Scientist: The target is an ERCC4 domain-containing protein, with this sequence: MVIKPEIRREMPALGLLPPPDEGFWIVVDTREQTPYFRDYPQVVVKKLDAGDYSLKGFEKEIAVERKGVNDFLTCVGKERERFQRELERMEGYRLKALVIEGTEEDIYTSGFSQLPAATIRWSLMSFMIRYGLHIVLAPRKQAERWVFDMLYYYYTRKRKGTL

The starting minibinder is: QLTKADEEFIDLMGLLIETKEAVEKEGPEKYRDFANNLIEMNQRALEKVDFSDANAEQLRQGIAALQEALQ

A model of the two together, with the target as the first chain:
């Protein structure tokens, strides 16, 4: 029996961006129980109006929400109205993102919430188009890197005045 | 230009249609709990959102169609 070698790919770095300077601070919401960036020194913890992650000095224009697959499916189903109210609170934010800790297959095939796959897909389109929510699906380690890169890119562009 | 009520209508109708189609294809038992929650969500929206008469009637018809599919 021939087994294909596992191809492991690290996410590429944002090689064109300069290293973070002393002004770059990630905000982690106080309610985030198992936060990203545990080894990163420039983190502040405080209550955010929306999302789990933001950027110091930009808390009212950046919101990044983090969810596991089952938490996301709860937001499609049982907790939909509450989740949509959160998205409405982000109206006018410049960066609105949701990172889901899983694959696209995971959200369609999960037995957790008993949601039709087409209903989940319709909901994804609604969240993206109606609410302007950027959606990323990635394993937790890659999702952490997505959040870092989004915040750092935003920071560098804001400093240069190109946002 | 869509109003907030129009956007809500489009979302709710899509959920009703896609859920009804899934119930018809795979049977009602798998999706019954979500389908009942969706019906209640639509009923609350009909009470709170100022839909046009035509859109409100389409939502009621969508609810009834899903209820029938669940039987």
């Amino acid at each position: 029996m021939v087994i294909k070698p596992e191809i492991r790919r690290e996410m590429p770095a944002l090689g064109l961006l300069p290293p973070p300077d002393e002004g770059f601070w990630i905000v982690v919401d106080t309610r985030e129980q198992t936060p990203y960036f545990r080894d990163y020194p420039q983190v502040v913890v405080k209550k955010l109006d929306a999302g789990d992650y933001s950027l110091k000095g930009f808390e009212k224009e950046i919101a990044v929400e983090r969810k596991g697959v089952n938490d996301f499916l709860t937001c499609v189903g049982k907790e939909r109205e509450r989740f949509q109210r959160e998205l409405e609170r982000m109206e006018g934010y410049r960066l609105k993102a949701l990172v889901i800790e899983g694959t696209e297959e995971d959200i369609y095939t999960s037995g957790f919430s008993q949601l039709p796959a087409a209903t989940i897909r319709w909901s994804l389109m609604s969240f993206m188009i109606r609410y302007g929510l950027h959606i990323v699906l990635a394993p937790r380690k890659q999702a952490e890197r997505w959040v870092f890169d989004m915040l750092y890119y935003y920071y560098t562009r804001k400093r240069k005045g190109t946002l | 230009q869509l109003t907030k009520a129009d956007e809500e209508f489009i979302d709710l109708m899509g959920l009703l249609i896609e859920t009804k189609e899934a119930v018809e294809k795979e049977g009602p038992e798998k999706y019954r709990d979500f389908a009942n929650n969706l019906i209640e969500m639509n009923q609350r929206a009909l009470e709170k959102v100022d839909f046009s008469d035509a859109n409100a009637e389409q939502l009621r018809q969508g609810i009834a169609a899903l209820q029938e599919a669940l039987q």

Colleague: All structures and binding effects here are computed predictions, not measurements.

Scientist: Take L to K at position 15 in the binder's first helix, where leucine packs against target R80 and W122. How does that change predicted binding?

Colleague: It erodes it severely, and no reliable pose emerges. A positive charge probably sits badly between an arginine and an aromatic ring.

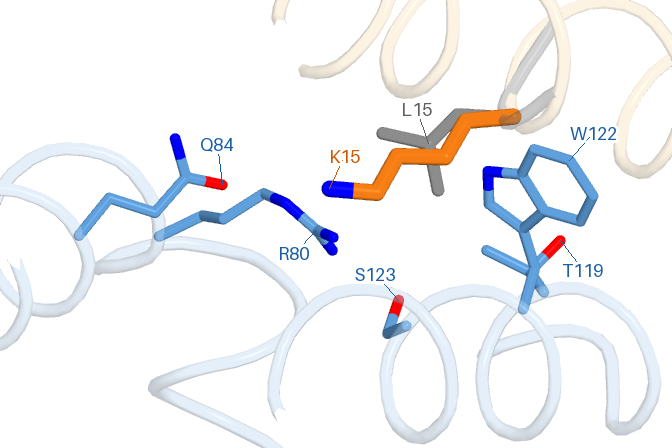
L to K at position 15, overlaid on the earlier pose near target R80 and W122, with the old side chain gray, the new one orange and target residues blue. Throughout, dashed lines are the polar contacts of just the one model drawn; the description keeps to bonds found in a majority of the models.

Scientist: Would ordering L to A at position 15, at that same contact, give me a better binder?

Colleague: No, a far worse one is predicted, again without a dependable pose. Alanine is nonpolar but probably too short to fill the space, so we keep the starting design.

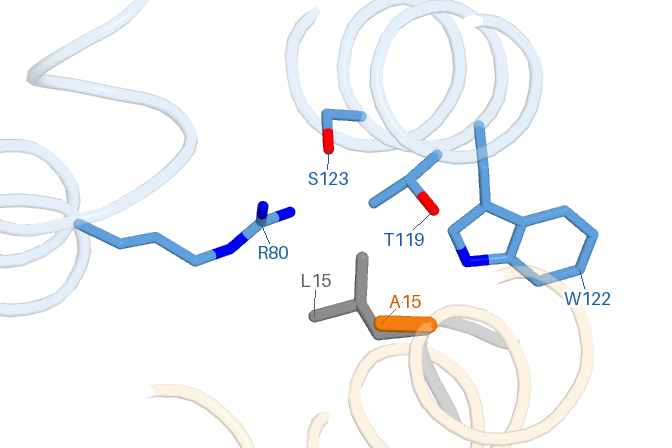
L to A at position 15, beside target R80 and W122.

Scientist: Summarise a triple replacement: K to E at position 4, E to R at position 8 and D to G at position 11. K4 grazes target R130, E8 and D11 form salt bridges with it, and D11 also hydrogen-bonds to target W122 and S126.

Colleague: Greatly reduced predicted binding, with no settled pose. Removing both acidic partners of R130 is a plausible cause, though the three effects cannot be separated.

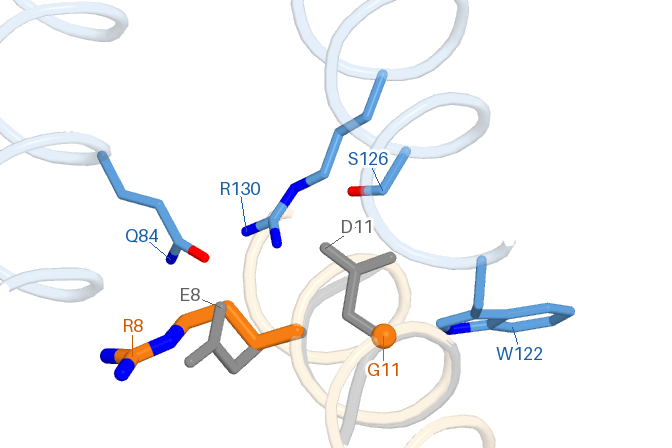
E to R at position 8 and D to G at position 11, overlaid on the earlier pose near target W122, S126 and R130.

Scientist: In the binder's second helix, Y31 lies against the target loop of Q114, L115 and P116. Is Y to I at position 31 going to bind worse?

Colleague: Yes, worse in the prediction, and its placement is uncertain. A short, branched side chain probably cannot cover that loop as a flat ring does.

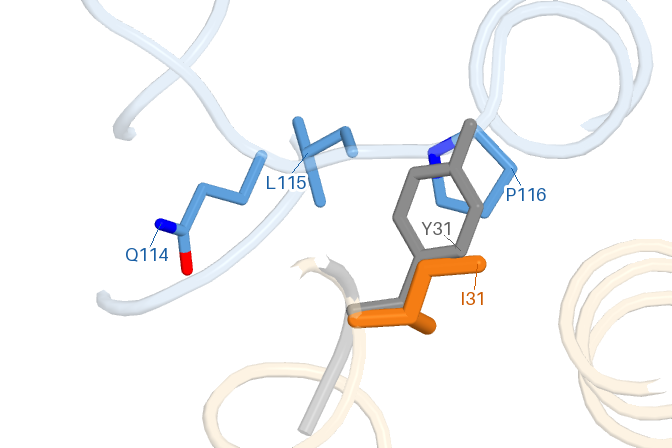
Y to I at position 31, beside target Q114, L115 and P116.

Scientist: Back to the leucine against target R80 and W122. Does L to M at position 15 weaken the binder?

Colleague: No, it is predicted to be stronger, and becomes the best design so far. Methionine packs on target R80 and T119, while binder I10 trades packing on W122 for a backbone hydrogen bond to it. A long, flexible, uncharged side chain seems to fit this space better.

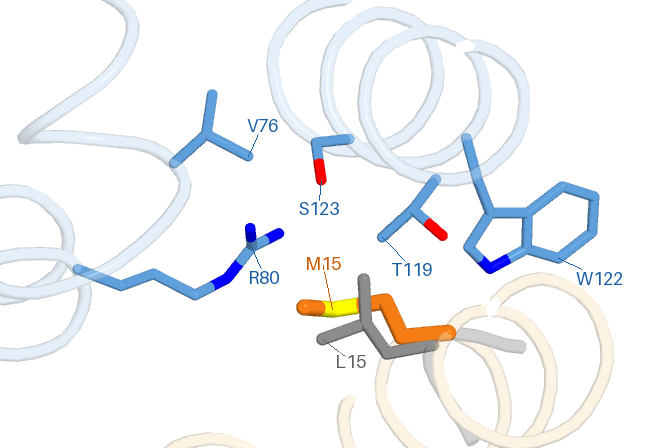
L to M at position 15, among target R80, T119 and W122.

Scientist: Binder I17, in the first helix, has no lasting target contact. How should I to P at position 17 rank against the best design so far?

Colleague: Far below it in predicted binding, with no credible pose. Proline lacks the backbone hydrogen a helix needs, so it probably distorts the helix carrying D11 and M15.

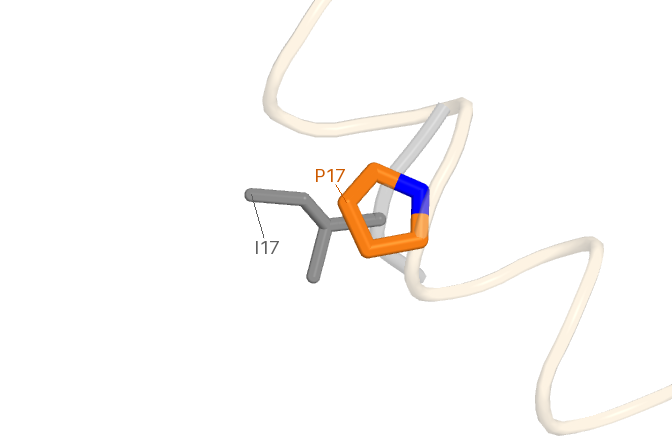
I to P at position 17, with no target residue close enough to show.

Scientist: What does M to I at position 15 do, given methionine's packing on target R80 and T119?

Colleague: It erodes predicted binding, so methionine stays. Isoleucine touches target T119 and W122 but loses R80. Being nonpolar is apparently not enough here, and reach and shape matter too.

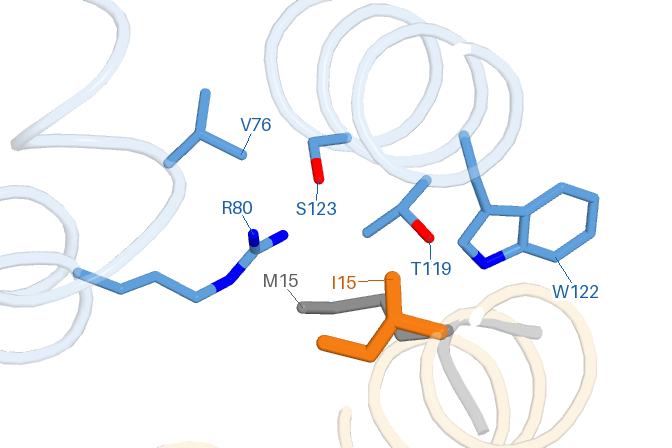
M to I at position 15, among target R80, T119 and W122.

Scientist: Binder E18, in the first helix, rests on target A118. Would ordering E to L at position 18 give me a better binder?

Colleague: Yes, a better one is predicted, and we carry it forward. Leucine keeps A118 and adds packing on target W122. That nonpolar patch probably suits a hydrocarbon more than a charged group.

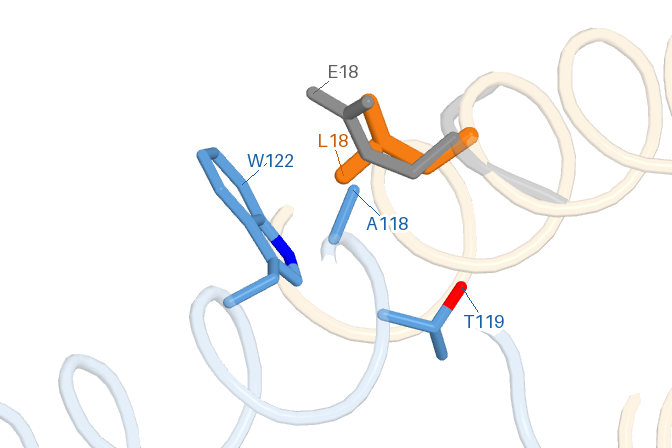
E to L at position 18, beside target A118 and W122.

Scientist: Summarise E to L at position 7, N to H at position 37 and S to T at position 52 together. E7 packs and forms a salt bridge with target R130, N37 hydrogen-bonds to the backbone of target G77, and S52, in a loop, has no regular contact.

Colleague: Enhanced predicted binding, so all three join the best design so far. L7 packs on R130 without the salt bridge, H37 keeps the G77 bond and adds packing on target K78, and T52 still makes no regular contact. The added packing may help, but no single replacement can take the credit.

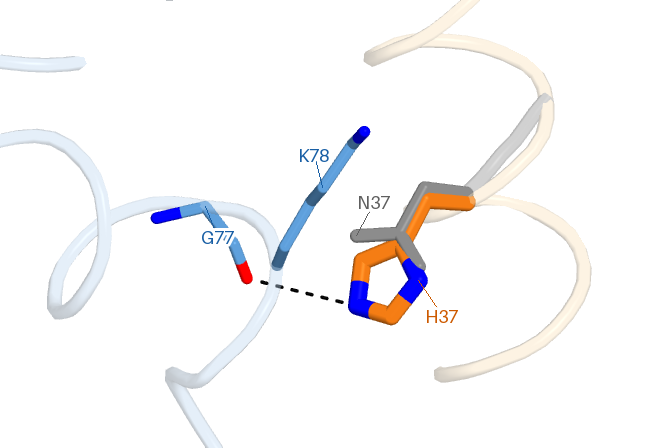
N to H at position 37, beside target G77 and K78.

Scientist: Binder E8 packs on target R130 and forms a salt bridge with it. Is E to M at position 8 going to bind worse?

Colleague: Yes, worse by prediction. Methionine only brushes R130, and the lost charge pairing is the likely cost.

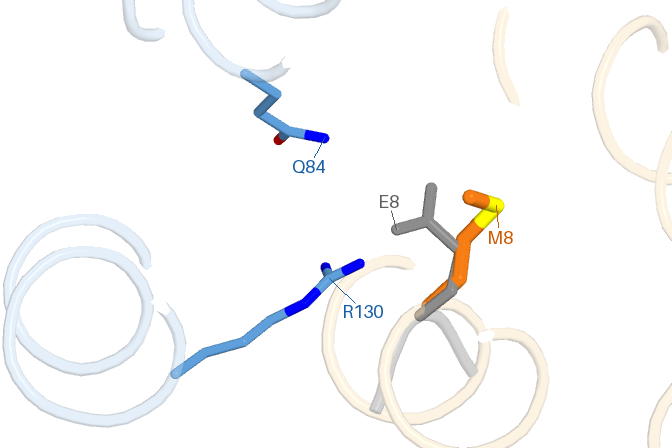
E to M at position 8, near target Q84 and R130.

Scientist: Binder K30, in the second helix, just grazes target Q114. Does K to N at position 30 weaken binding?

Colleague: No, predicted binding is essentially unchanged, and lysine stays. Asparagine makes the same glancing contact, which probably contributes little.

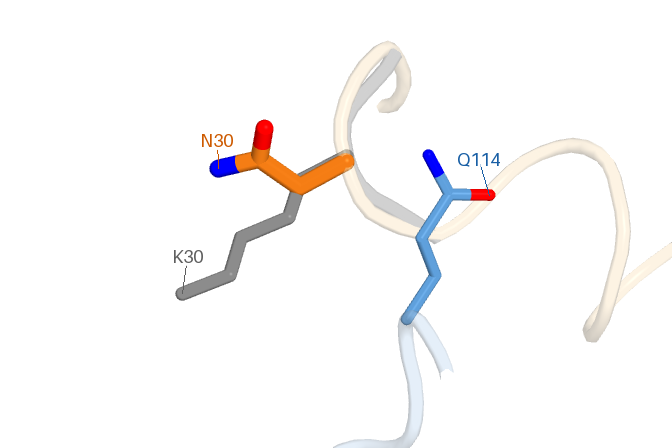
K to N at position 30, near target Q114.

Scientist: How should Y to F at position 31 rank, where tyrosine covers target Q114, L115 and P116?

Colleague: About level with the best design so far in predicted binding, so we keep tyrosine. Phenylalanine covers the same three residues. Together with the isoleucine variant, this suggests the ring matters and the hydroxyl is dispensable.

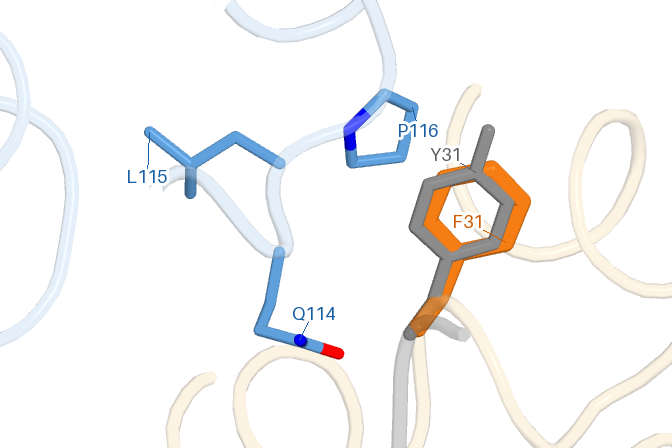
Y to F at position 31, against target Q114, L115 and P116.

Scientist: Explain the effect of E to Y at position 8, F to R at position 34 and H to F at position 37. E8 pairs with target R130, F34 packs on target G77, L115, P116 and T119, and H37 contacts G77 and K78.

Colleague: They erode predicted binding severely, and the binder shifts. Y8 moves to target R80, E81 and Q84. R34 hydrogen-bonds to the backbone of target S113 and L115, and both it and F37 pack on that loop. Meanwhile, binder I10 and D11 lose contacts with W122, and M15 leaves R80. The new contacts apparently cannot make up for the old arrangement, though no one replacement can be blamed.

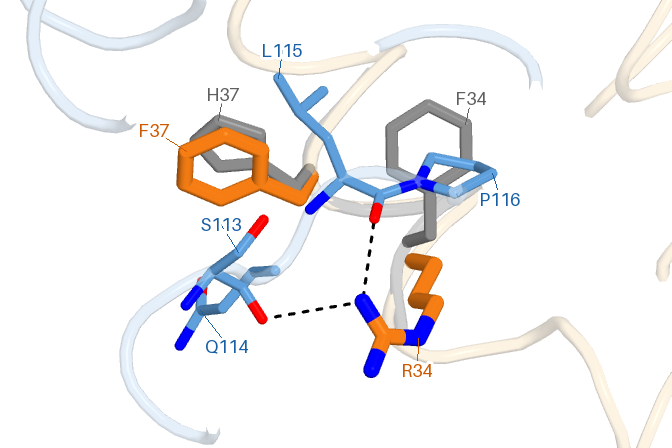
F to R at position 34 and H to F at position 37, with the old binder overlaid on the new pose near target S113, Q114, L115 and P116.

Scientist: Would ordering H to D at position 37 give me a better binder? Histidine bonds to the target's G77 backbone and packs on K78.

Colleague: No, a roughly equivalent one is predicted, so histidine stays. Aspartate loses the bond and only skims K78. Those contacts may matter little, or attraction to the lysine may compensate.

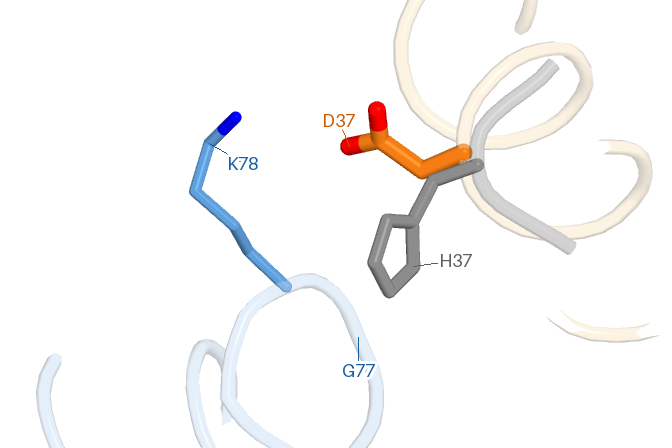
H to D at position 37, near target G77 and K78.

Scientist: Summarise E to K at position 8, L to W at position 18 and R to K at position 44. E8 pairs with target R130, L18 packs on target A118 and W122, and R44 forms a salt bridge with target E81.

Colleague: Sharply reduced predicted binding, with no trustworthy pose. Lysine at 8 could repel R130 and tryptophan could crowd its site, but their shares, and that of K44, are unknown.

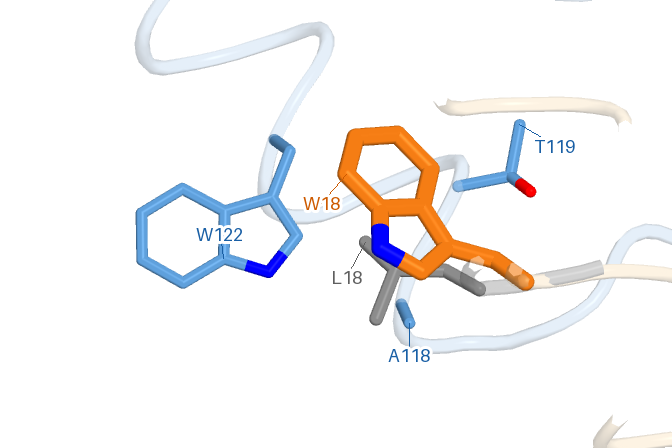
L to W at position 18, near target A118, T119 and W122.

Scientist: Consider A to Y at position 22, Y to F at position 31 and K to I at position 48. A22 touches target P116, Y31 covers that same loop, and K48 has no stable contact. Will this variant bind worse?

Colleague: Yes, far worse in the prediction. Y22 packs on P116 and A118 and bonds to the A118 backbone, F31 keeps the loop contacts, I48 makes no stable contact, and binder E8 stops packing on R130. The contacts don't explain so large a drop. Since F31 alone is neutral, suspicion falls on the other two, perhaps on tyrosine's bulk.

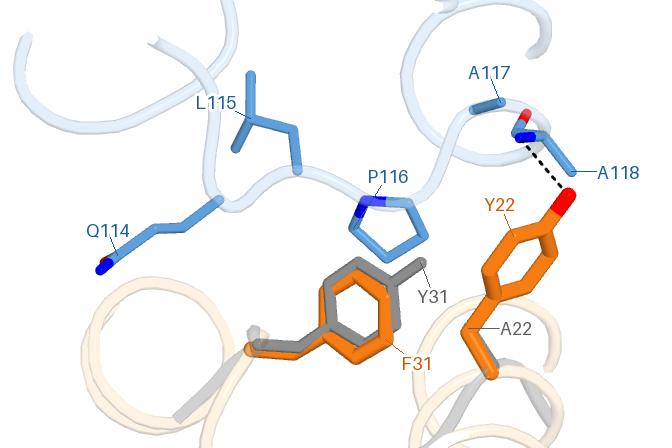
A to Y at position 22 and Y to F at position 31, along target Q114 to A118.

Scientist: Binder N42, in the second helix, has no persistent target contact. Does N to A at position 42 weaken binding?

Colleague: No, predicted binding is about the same, and asparagine stays. Alanine also makes no persistent contact. Binder E8 loses its packing on target R130 but keeps the salt bridge, which may be the more important part.

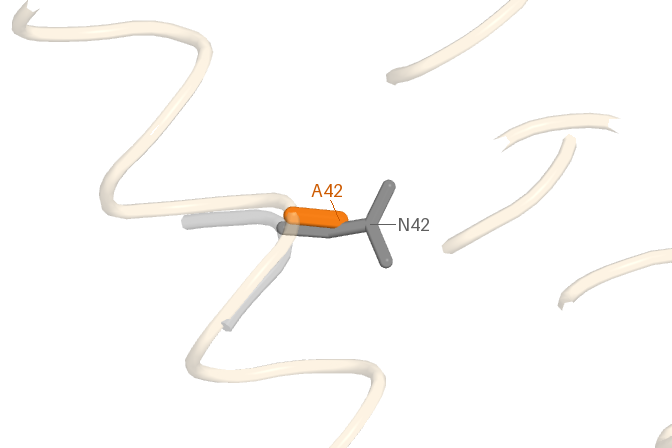
N to A at position 42, with no target residue close enough to show.

Scientist: Binder G14, in the first helix, lightly touches target W122. How should G to D at position 14 rank?

Colleague: Far below the best design so far in predicted binding. Aspartate presses on W122, binder I10 moves its packing from W122 to R130, and E8 loses both packing and salt bridge with R130. A charged side chain probably intrudes where the helix lies close to the ring.

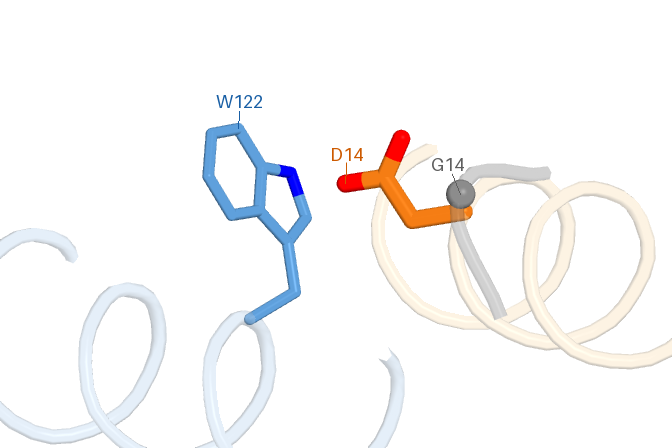
G to D at position 14, beside target W122.

Scientist: And how does G to M at position 14, at that same light contact, change binding?

Colleague: It erodes predicted binding, though less than aspartate does. Methionine packs on W122, and binder D11 still hydrogen-bonds to that residue, but no longer through the backbone. Both variants suggest there is little room here, with charge perhaps adding to the penalty.

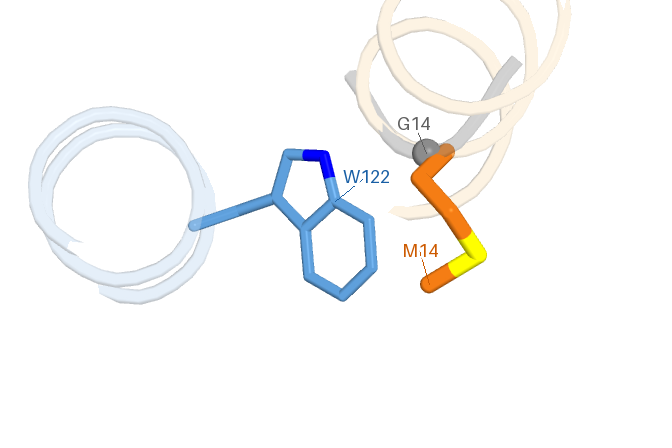
G to M at position 14, beside target W122.

Scientist: Which design is best overall?

Colleague: The one carrying L7, M15, L18, H37 and T52. It is predicted to bind far better than the start, with a confidently modelled interface: QLTKADLEFIDLMGMLILTKEAVEKEGPEKYRDFANHLIEMNQRALEKVDFTDANAEQLRQGIAALQEALQ

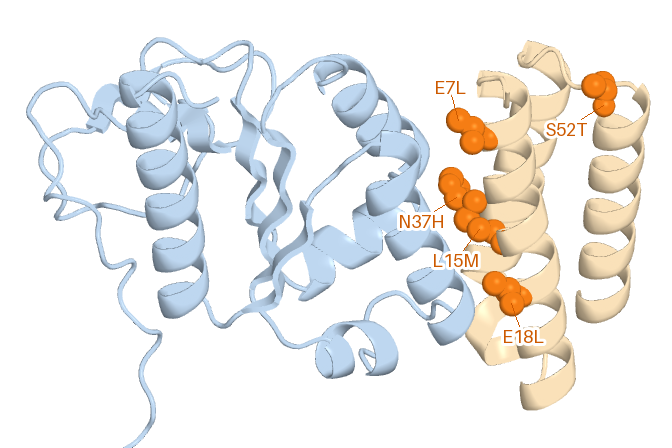
The final complex, with the target pale blue, the binder pale orange and side chains that differ from the start as orange spheres.

Scientist: So what does this target want from a binder?

Colleague: On the binder's first helix, the predictions favor methionine at 15 against target R80 and T119, leucine at 18 against A118 and W122, and glycine at 14 to leave room for W122. They favor an acid at 8 for target R130. Binder D11 also pairs with R130 and bonds to W122 and S126, though it is never changed alone.

On the second helix, they favor an aromatic ring at 31 over the target's Q114 to P116 loop. The best design also retains F34 on that loop and R44 paired with target E81, but neither is isolated by a variant. Binder positions 30, 37 and 42 each tolerate the single replacement tried.

The predictions argue against lysine, alanine or isoleucine at 15, added bulk or charge at 14, losing the acid at 8 or the ring at 31, and proline within the first helix.